The surface covered by this antibody Fv lay on a bacterial ParE-like toxin domain from a type II toxin-antitoxin system. It took in the N-terminal strand, neighbouring strands with a short acidic turn, and adjoining helices.

Target sequence: MKVYETQKFRRLREKLKSNTEKDALKNAIVEVVKNPLAYKKLKGEFKDMRRYKYTIDGQERRLIFKIEGDILYLVSFGPREGIYK

Starting Fv: VH: DVQLQESGPSLVKPSQTLSLTCSVTGDSISRATWSWIRKFPGNRLEYMGYVSFKGRTFYNPSLKSRISITRDTSKNQYYLDLNSVTTEDTATYYCANGGLEYWGQGTLVTVSA VL: DIVLTQSPATLSVTPGNSVSLSCRASQSIILFLHWYQQKSHESPRLLIKFATMSLSGIPSRFSGSGSGTDFTLSINSVETEDFGMYFCQQSLRPSDTFGGGTKLEIK

Modelled complex:
């Protein structure tokens, strides 16, 4: 499976400074690429997106991705608020 | 179970178009992404580009004006055309899936007068 | 463009010894680094994907580590069938790029 990042994902990733945040994101990506179809599609206007939830110091984060054929797009990550913008 | 095999000429003259075919068995090409890679003398590998499951293409910028990747889903084949070749295009050409997990056997193409 | 630098260029080893092969990226590629083996007159064989994930059927003596810019392929107790070329490849940024390779040869 080919994996790409969107420009939004790249901008968010390049702003990360905390090693804890970087490691958590890396681990989330690893879990998603192991079995990406195990994560159900979202509902509503983002129905083509899927999410993986992870936690940093008790606070929820989400990794948002999309699967089109055999291509996985890393779309966004972070706290629940504003993640879909 | 997925198998890929390159076919085409082994010798091409400078300024001609190098045309190769990849035949895929064990899976439908319409549902996946398919790549071309080449290996130069001296063991340098170069990713050339892909055609996606939707038929979208990506080309290595170093080749963009010369390269075309197409497919024929009814024959389960995809193709490489490289225009205006020079002796520097002499390489072993491989077809592979998008994740580069399954590779063809490779075909040596020599560009010589 | 992301440059992958592999070292050493050649590694001579007696079978039974363990080795480590290095791949360094010019900028962070997170975990989007893959390792290939290529023996003479064969196609590349994917050993490790996403820095650490072994493919099915790959001997357990092969393992990958690292993230960001520094990656390692380790071969514990090298066997005679392991001699050949090893390449790293990044897939974070199209166009994908390959390292220059490490030749593993018998000492």
């Amino acid at each position: 499976m080919k994996v790409y990042e969107t420009q939004k994902f790249r901008r968010l990733r390049e702003k990360l400074k905390s090693n804890t945040e970087k490691d958590a994101l890396k681990n989330a990506i690893v879990e998603v690429v192991k079995n990406p179809l195990a994560y159900k599609k979202l509902k509503g206007e983002f129905k083509d997106m899927r999410r993986y939830k992870y936690t940093i110091d008790g606070q929820e984060r989400r990794l948002i991705f999309k699967i089109e054929g055999d291509i996985l797009y890393l779309v966004s990550f972070g706290p629940r608020e504003g993640i879909y913008k | 179970d997925v198998q890929l095999q390159e076919s085409g000429p082994s010798l091409v003259k400078p300024s001609q178009t190098l045309s190769l075919t990849c035949s895929v068995t064990g899976d439908s090409i319409s549902r996946a992404t398919w790549s071309w890679i080449r290996k130069f003398p001296g063991n340098r590998l170069e990713y050339m580009g892909y055609v996606s499951f939707k038929g979208r293409t990506f080309y290595n910028p170093s080749l963009k004006s010369r390269i075309s990747i197409t497919r024929d889903t009814s024959k389960n084949q995809y193709y490489l055309d490289l225009n205006s070749v020079t002796t520097e295009d002499t390489a072993t050409y491989y077809c592979a899936n998008g994740g580069l997990e399954y590779w063809g056997q490779g075909t040596l193409v020599t560009v010589s007068a | 463009d992301i440059v992958l630098t592999q070292s050493p260029a050649t590694l001579s080893v007696t079978p039974g010894n363990s080795v480590s092969l290095s791949c360094r990226a010019s900028q962070s590629i997170i975990l989007f680094l893959h390792w290939y083996q290529q023996k003479s007159h064969e196609s590349p064989r994917l050993l490790i994907k996403f820095a650490t994930m072994s493919l099915s059927g790959i001997p357990s003596r092969f393992s990958g580590s690292g993230s960001g810019t520094d990656f390692t392929l380790s071969i514990n107790s090298v066997e005679t069938e392991d001699f050949g070329m090893y390449f790293c490849q990044q897939s974070l940024r199209p166009s994908d790029t390959f390292g220059g390779g490490t030749k593993l040869e018998i000492k």

The structures and the changes in binding described here were all predicted, and none was measured. Numbering is sequential along each chain, without an antibody scheme.

At the outset, the heavy chain covered target K2, Y4 and the E68–D70 turn. The light chain laid hydrophobic side chains over target V3, I29, V30, V33 and L74, while its CDR-L3 ran past K2, Y4 and E5. Each variant was built on and compared with the best design so far, the template.

## Variant 1: CDR-H1 and CDR-L3

Heavy-chain A32S with light-chain L92M ranked level with the template. The serine rested against target D70, which alanine had only grazed, and the methionine kept leucine's contact with target E5 while reaching R13. Heavy-chain T33 picked up target I71, but heavy-chain Y50 lost K2, so contacts shifted without net benefit.

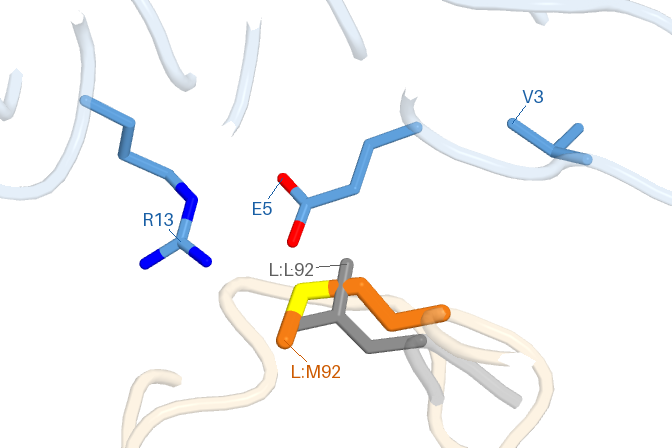
Light-chain L92M near target V3, E5 and R13, with the old side chain gray, the new one orange and target residues blue. These views use one predicted model apiece and draw its polar contacts as dashes; the description keeps to bonds found in a majority of the models.

## Variant 2: CDR-H2 and CDR-H3

Heavy-chain Y50F and G98E together underperformed in silico. The phenylalanine traded target Y4 for I71. Where glycine had hydrogen-bonded to target K2 through its backbone, glutamate bonded to the backbone of M1 and K2. Heavy-chain T33 lost its backbone bond to target D70 as heavy-chain F53 gained one, suggesting that the heavy chain had settled differently. Either mutation could have been responsible.

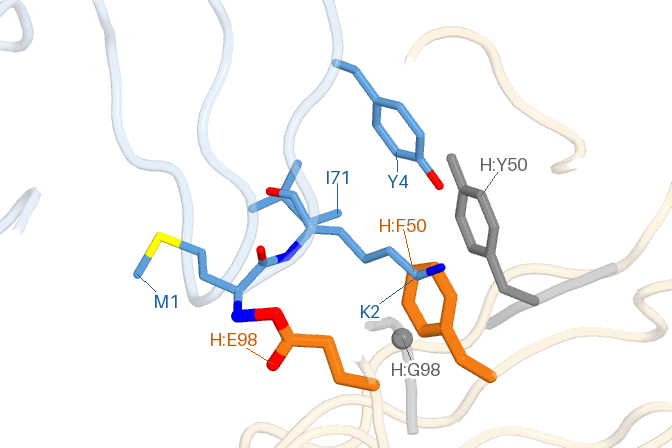
Heavy-chain Y50F and G98E with target M1, K2, Y4 and I71.

## Variant 3: neighbours in CDR-H2

Heavy-chain F53N and K54Y left the ranking essentially unchanged. Phenylalanine had covered target E68 and G69. Asparagine kept only G69, but the tyrosine, replacing a lysine with no steady contact, took over E68. One ring may have stood in for the other.

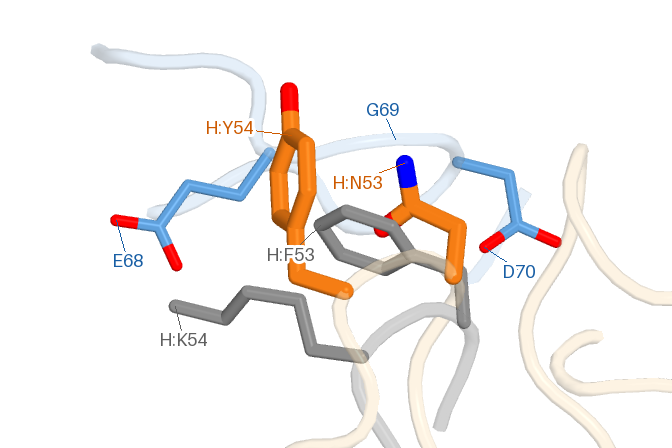
Heavy-chain F53N and K54Y beside target E68, G69 and D70.

## Variant 4: CDR-H3 and CDR-L3

With heavy-chain G98R and light-chain L92N, the Fv was expected to be a far weaker binder. No reliable bound arrangement emerged. The arginine put bulk and positive charge where glycine had met target K2, itself positive, and the asparagine removed a hydrophobic side chain lying along target E5. Both were plausible liabilities, but they were not tested separately.

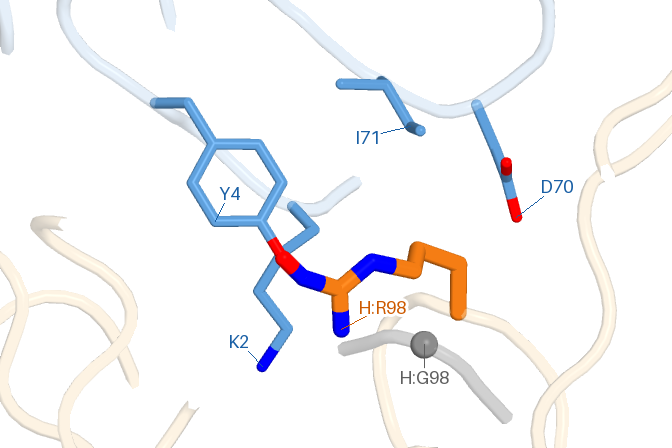
Heavy-chain G98R with target K2, Y4, D70 and I71.

## Variant 5: the CDR-L3 proline

Light-chain P94S ranked much as the template did. Proline had packed against target Y4, and serine scarcely reached it. Neither that contact nor the rigidity of proline appeared essential.

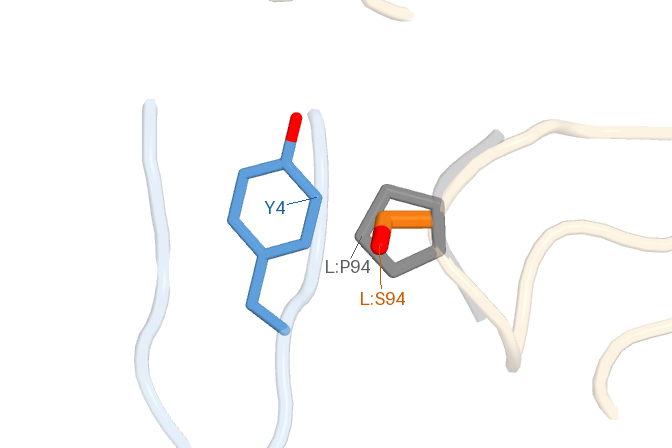
Light-chain P94S next to target Y4.

## Variant 6: CDR-H1 and CDR-H2

Heavy-chain A32R and S52F made no appreciable difference in silico. Arginine packed against target D70 without forming a salt bridge, and phenylalanine covered target E68 and I71, where serine had only brushed I71. There was room for larger side chains around this turn, but filling it earned nothing here.

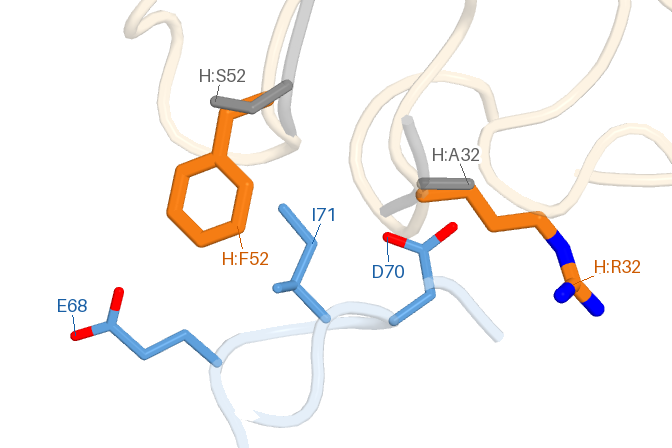
Heavy-chain S52F and A32R with target E68, D70 and I71.

## Variant 7: the CDR-H3 glycine

Heavy-chain G98A neither outperformed nor underperformed in silico. Simple packing replaced the backbone hydrogen bond to target K2, and heavy-chain Y50 lost its own contact with that lysine. Glycine was thus dispensable, and any trouble caused here by glutamate or arginine more likely came from size or charge.

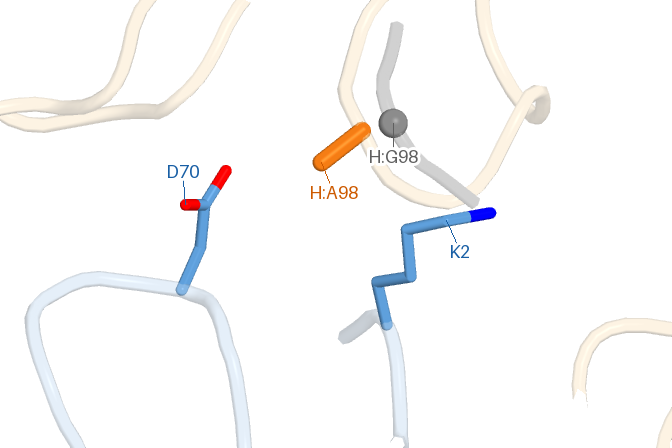
Heavy-chain G98A near target K2 and D70.

## Variant 8: CDR-L2 and CDR-L3

The combination of light-chain F50L and L92F ranked worse. The ring at position 50 had covered target V3 and V33, whereas leucine only skimmed V33. Light-chain L31 also lost target I29, and light-chain F32 lost L74. The new phenylalanine touched target E5 and R13, as methionine had done harmlessly. Thinner coverage of the hydrophobic patch was therefore the likelier cause, though the bulkier residue at 92 could have contributed.

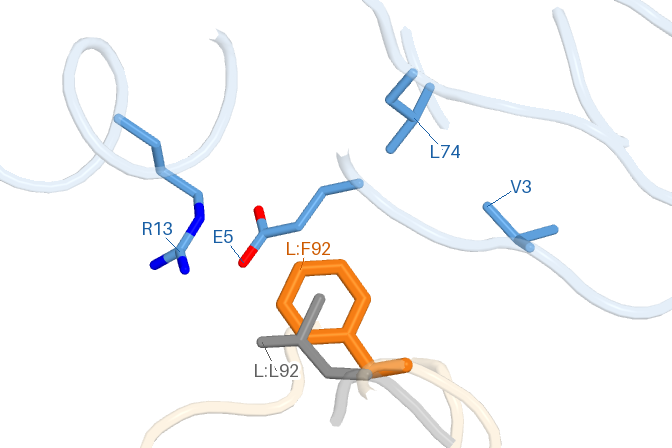
Light-chain L92F with target V3, E5, R13 and L74.

## Variant 9: the CDR-L3 arginine

For light-chain R93Q, the ranking stayed about the same. Arginine had formed a salt bridge with target E5 while sitting close to the like charges of R10 and R13. Glutamine, only grazing target Y4 and R10, gave up both attraction and repulsion, which may have cancelled.

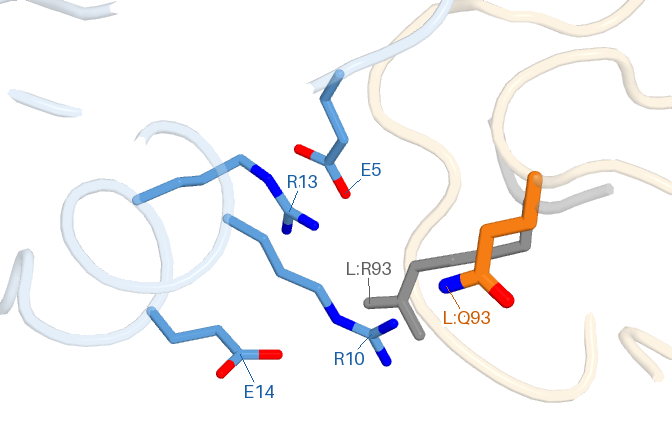
Light-chain R93Q among target E5, R10, R13 and E14.

## Variant 10: CDR-L1 and CDR-L3

Light-chain L31R and R93K underperformed severely in silico, and the complex could not be modelled with confidence. Leucine had lain against target K26, I29 and V30, so arginine would bring a positive charge onto hydrophobic surface beside a lysine. Since position 93 had accepted glutamine and lysine preserved its charge, L31R was the stronger suspect.

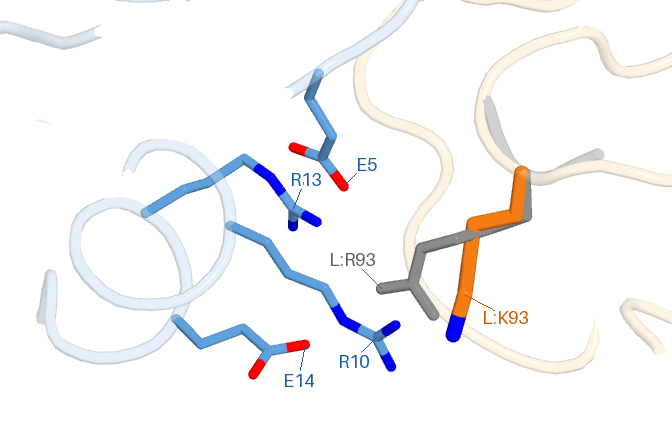
Light-chain R93K, laid onto the template's pose, with target E5, R10, R13 and E14.

## Variant 11: the CDR-L1 leucine

Light-chain L31I ranked better and became the template. Isoleucine met the same target residues, K26, I29 and V30, while light-chain M53 gained target V33 and light-chain R93 lost its salt bridge to E5. The β-branched side chain may have fitted the helix face more snugly, although the contacts alone did not establish this.

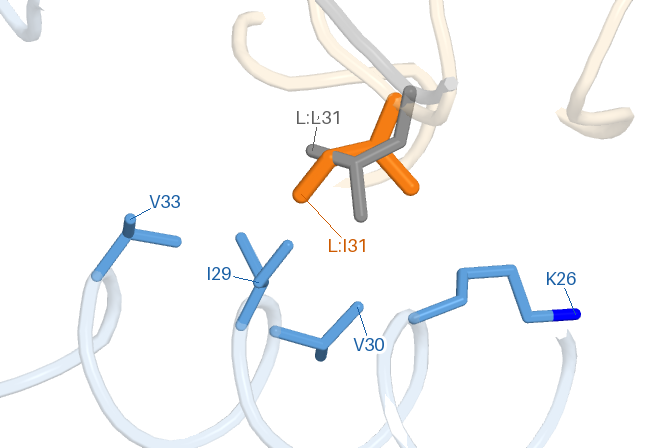
Light-chain L31I against target K26, I29, V30 and V33.

## Variant 12: charges in CDR-H1 and CDR-H2

Heavy-chain A32K with R56D outperformed the template in silico, and both were carried forward. Lysine packed against target D70, which alanine had hardly reached, while position 56 made no steady contact before or after. A positive charge suits the acidic turn, but serine and arginine had also reached D70 in variants that gained nothing. The charge reversal at 56 may have acted at a distance; the contacts left the improvement unexplained.

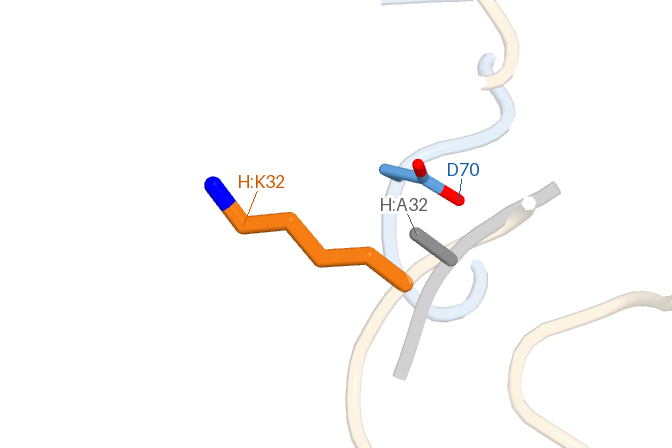
Heavy-chain A32K beside target D70.

## Variant 13: the CDR-L2 threonine

Light-chain T52S ranked on a par with the template. Neither residue had a steady contact with the target, so removing a methyl group probably mattered little. A salt bridge appeared elsewhere, between light-chain R93 and target E14, without evident benefit.

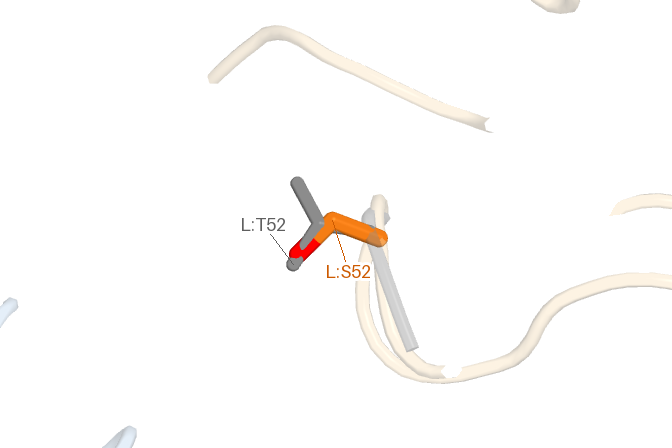
Light-chain T52S, with no target residue near enough to be drawn.

## Variant 14: CDR-H2 and CDR-L2

Heavy-chain F53Y and light-chain M53F brought no real change in silico. Tyrosine covered target E68 and G69 as before, and phenylalanine inherited methionine's contacts with target V30, V33 and K34. Both sites seemed to accept a similar side chain without preference.

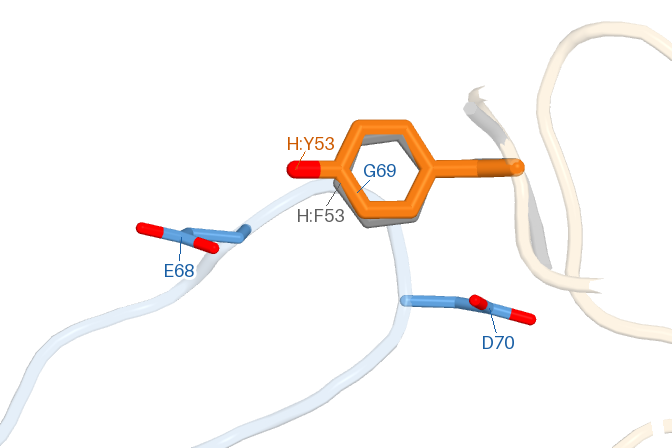
Heavy-chain F53Y at target E68, G69 and D70.

## Variant 15: CDR-H2 and CDR-L3

Carrying heavy-chain F53H and light-chain D96E, the Fv was expected to be a stronger binder, and it became the template. Histidine retained the contacts with target E68 and G69. Glutamate, a methylene longer than aspartate, kept the salt bridge to target K2 and also hydrogen-bonded to and packed against Y4. Heavy-chain Y47 gained a hydrogen bond to target K2, heavy-chain T33 packed against the same lysine, and heavy-chain Y50 reached I71. This richer network pointed to D96E, though a polar ring beside the acidic turn may also have helped.

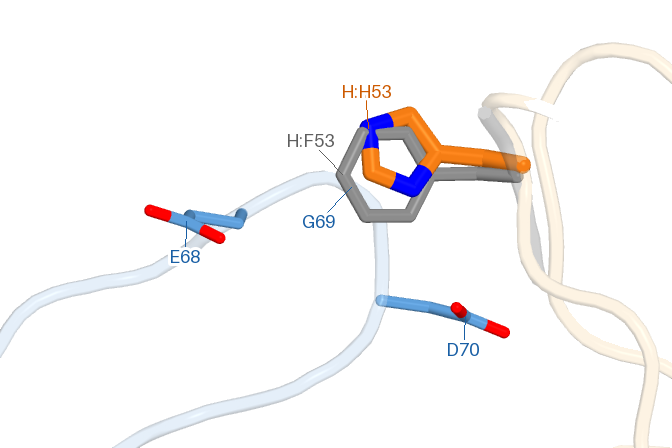
Heavy-chain F53H at target E68, G69 and D70.

## Variant 16: CDR-H1 and CDR-L1

Heavy-chain T33R with light-chain F32W ranked far worse, yielding no trustworthy model of the complex. Threonine had packed against target K2 and hydrogen-bonded to D70 through both backbone and side chain. Phenylalanine had nestled among target V3, I29 and L74. Either enlargement could have crowded a close-fitting site, and arginine also brought positive charge near target K2.

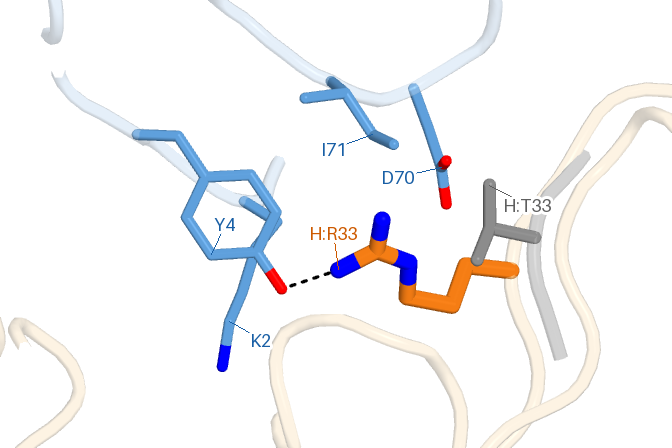
Heavy-chain T33R with target K2, Y4, D70 and I71.

## The resulting design

The best design overall was variant 15, carrying heavy-chain A32K, F53H and R56D and light-chain L31I and D96E. It ranked far better than the starting Fv, and its interface was predicted with confidence.

Final Fv: VH: DVQLQESGPSLVKPSQTLSLTCSVTGDSISRKTWSWIRKFPGNRLEYMGYVSHKGDTFYNPSLKSRISITRDTSKNQYYLDLNSVTTEDTATYYCANGGLEYWGQGTLVTVSA VL: DIVLTQSPATLSVTPGNSVSLSCRASQSIIIFLHWYQQKSHESPRLLIKFATMSLSGIPSRFSGSGSGTDFTLSINSVETEDFGMYFCQQSLRPSETFGGGTKLEIK

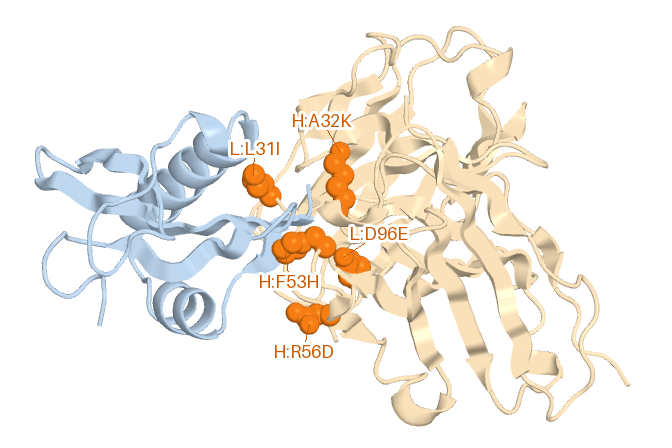
The final complex, with the target pale blue, the binder pale orange and side chains differing from the start as orange spheres.

## What the target wanted

The predictions favored close hydrophobic cover over target V3, I29, V30, V33 and L74. That meant isoleucine at light-chain 31, the only improvement isolated to one mutation, with phenylalanines retained at light-chain 32 and 50 and methionine or phenylalanine at light-chain 53.

They also favored surrounding target K2 and Y4 with a long acidic side chain at light-chain 96, tyrosines at heavy-chain 47 and 50, and glycine or alanine at heavy-chain 98. Heavy-chain T33 supplied a compact hydrogen-bonding partner for target D70. The rest of that turn was more permissive, accepting varied residues at heavy-chain 32 and 53, with lysine and histidine in the best design and aspartate at the non-contacting heavy-chain 56. Light-chain 93 and 94 also tolerated change.

The changes to avoid, all inferred from paired mutations, were large charged residues at heavy-chain 33 or 98, positive charge at light-chain 31, and shrinking light-chain F50 or enlarging light-chain F32. Extra contacts alone did not reliably improve predicted binding.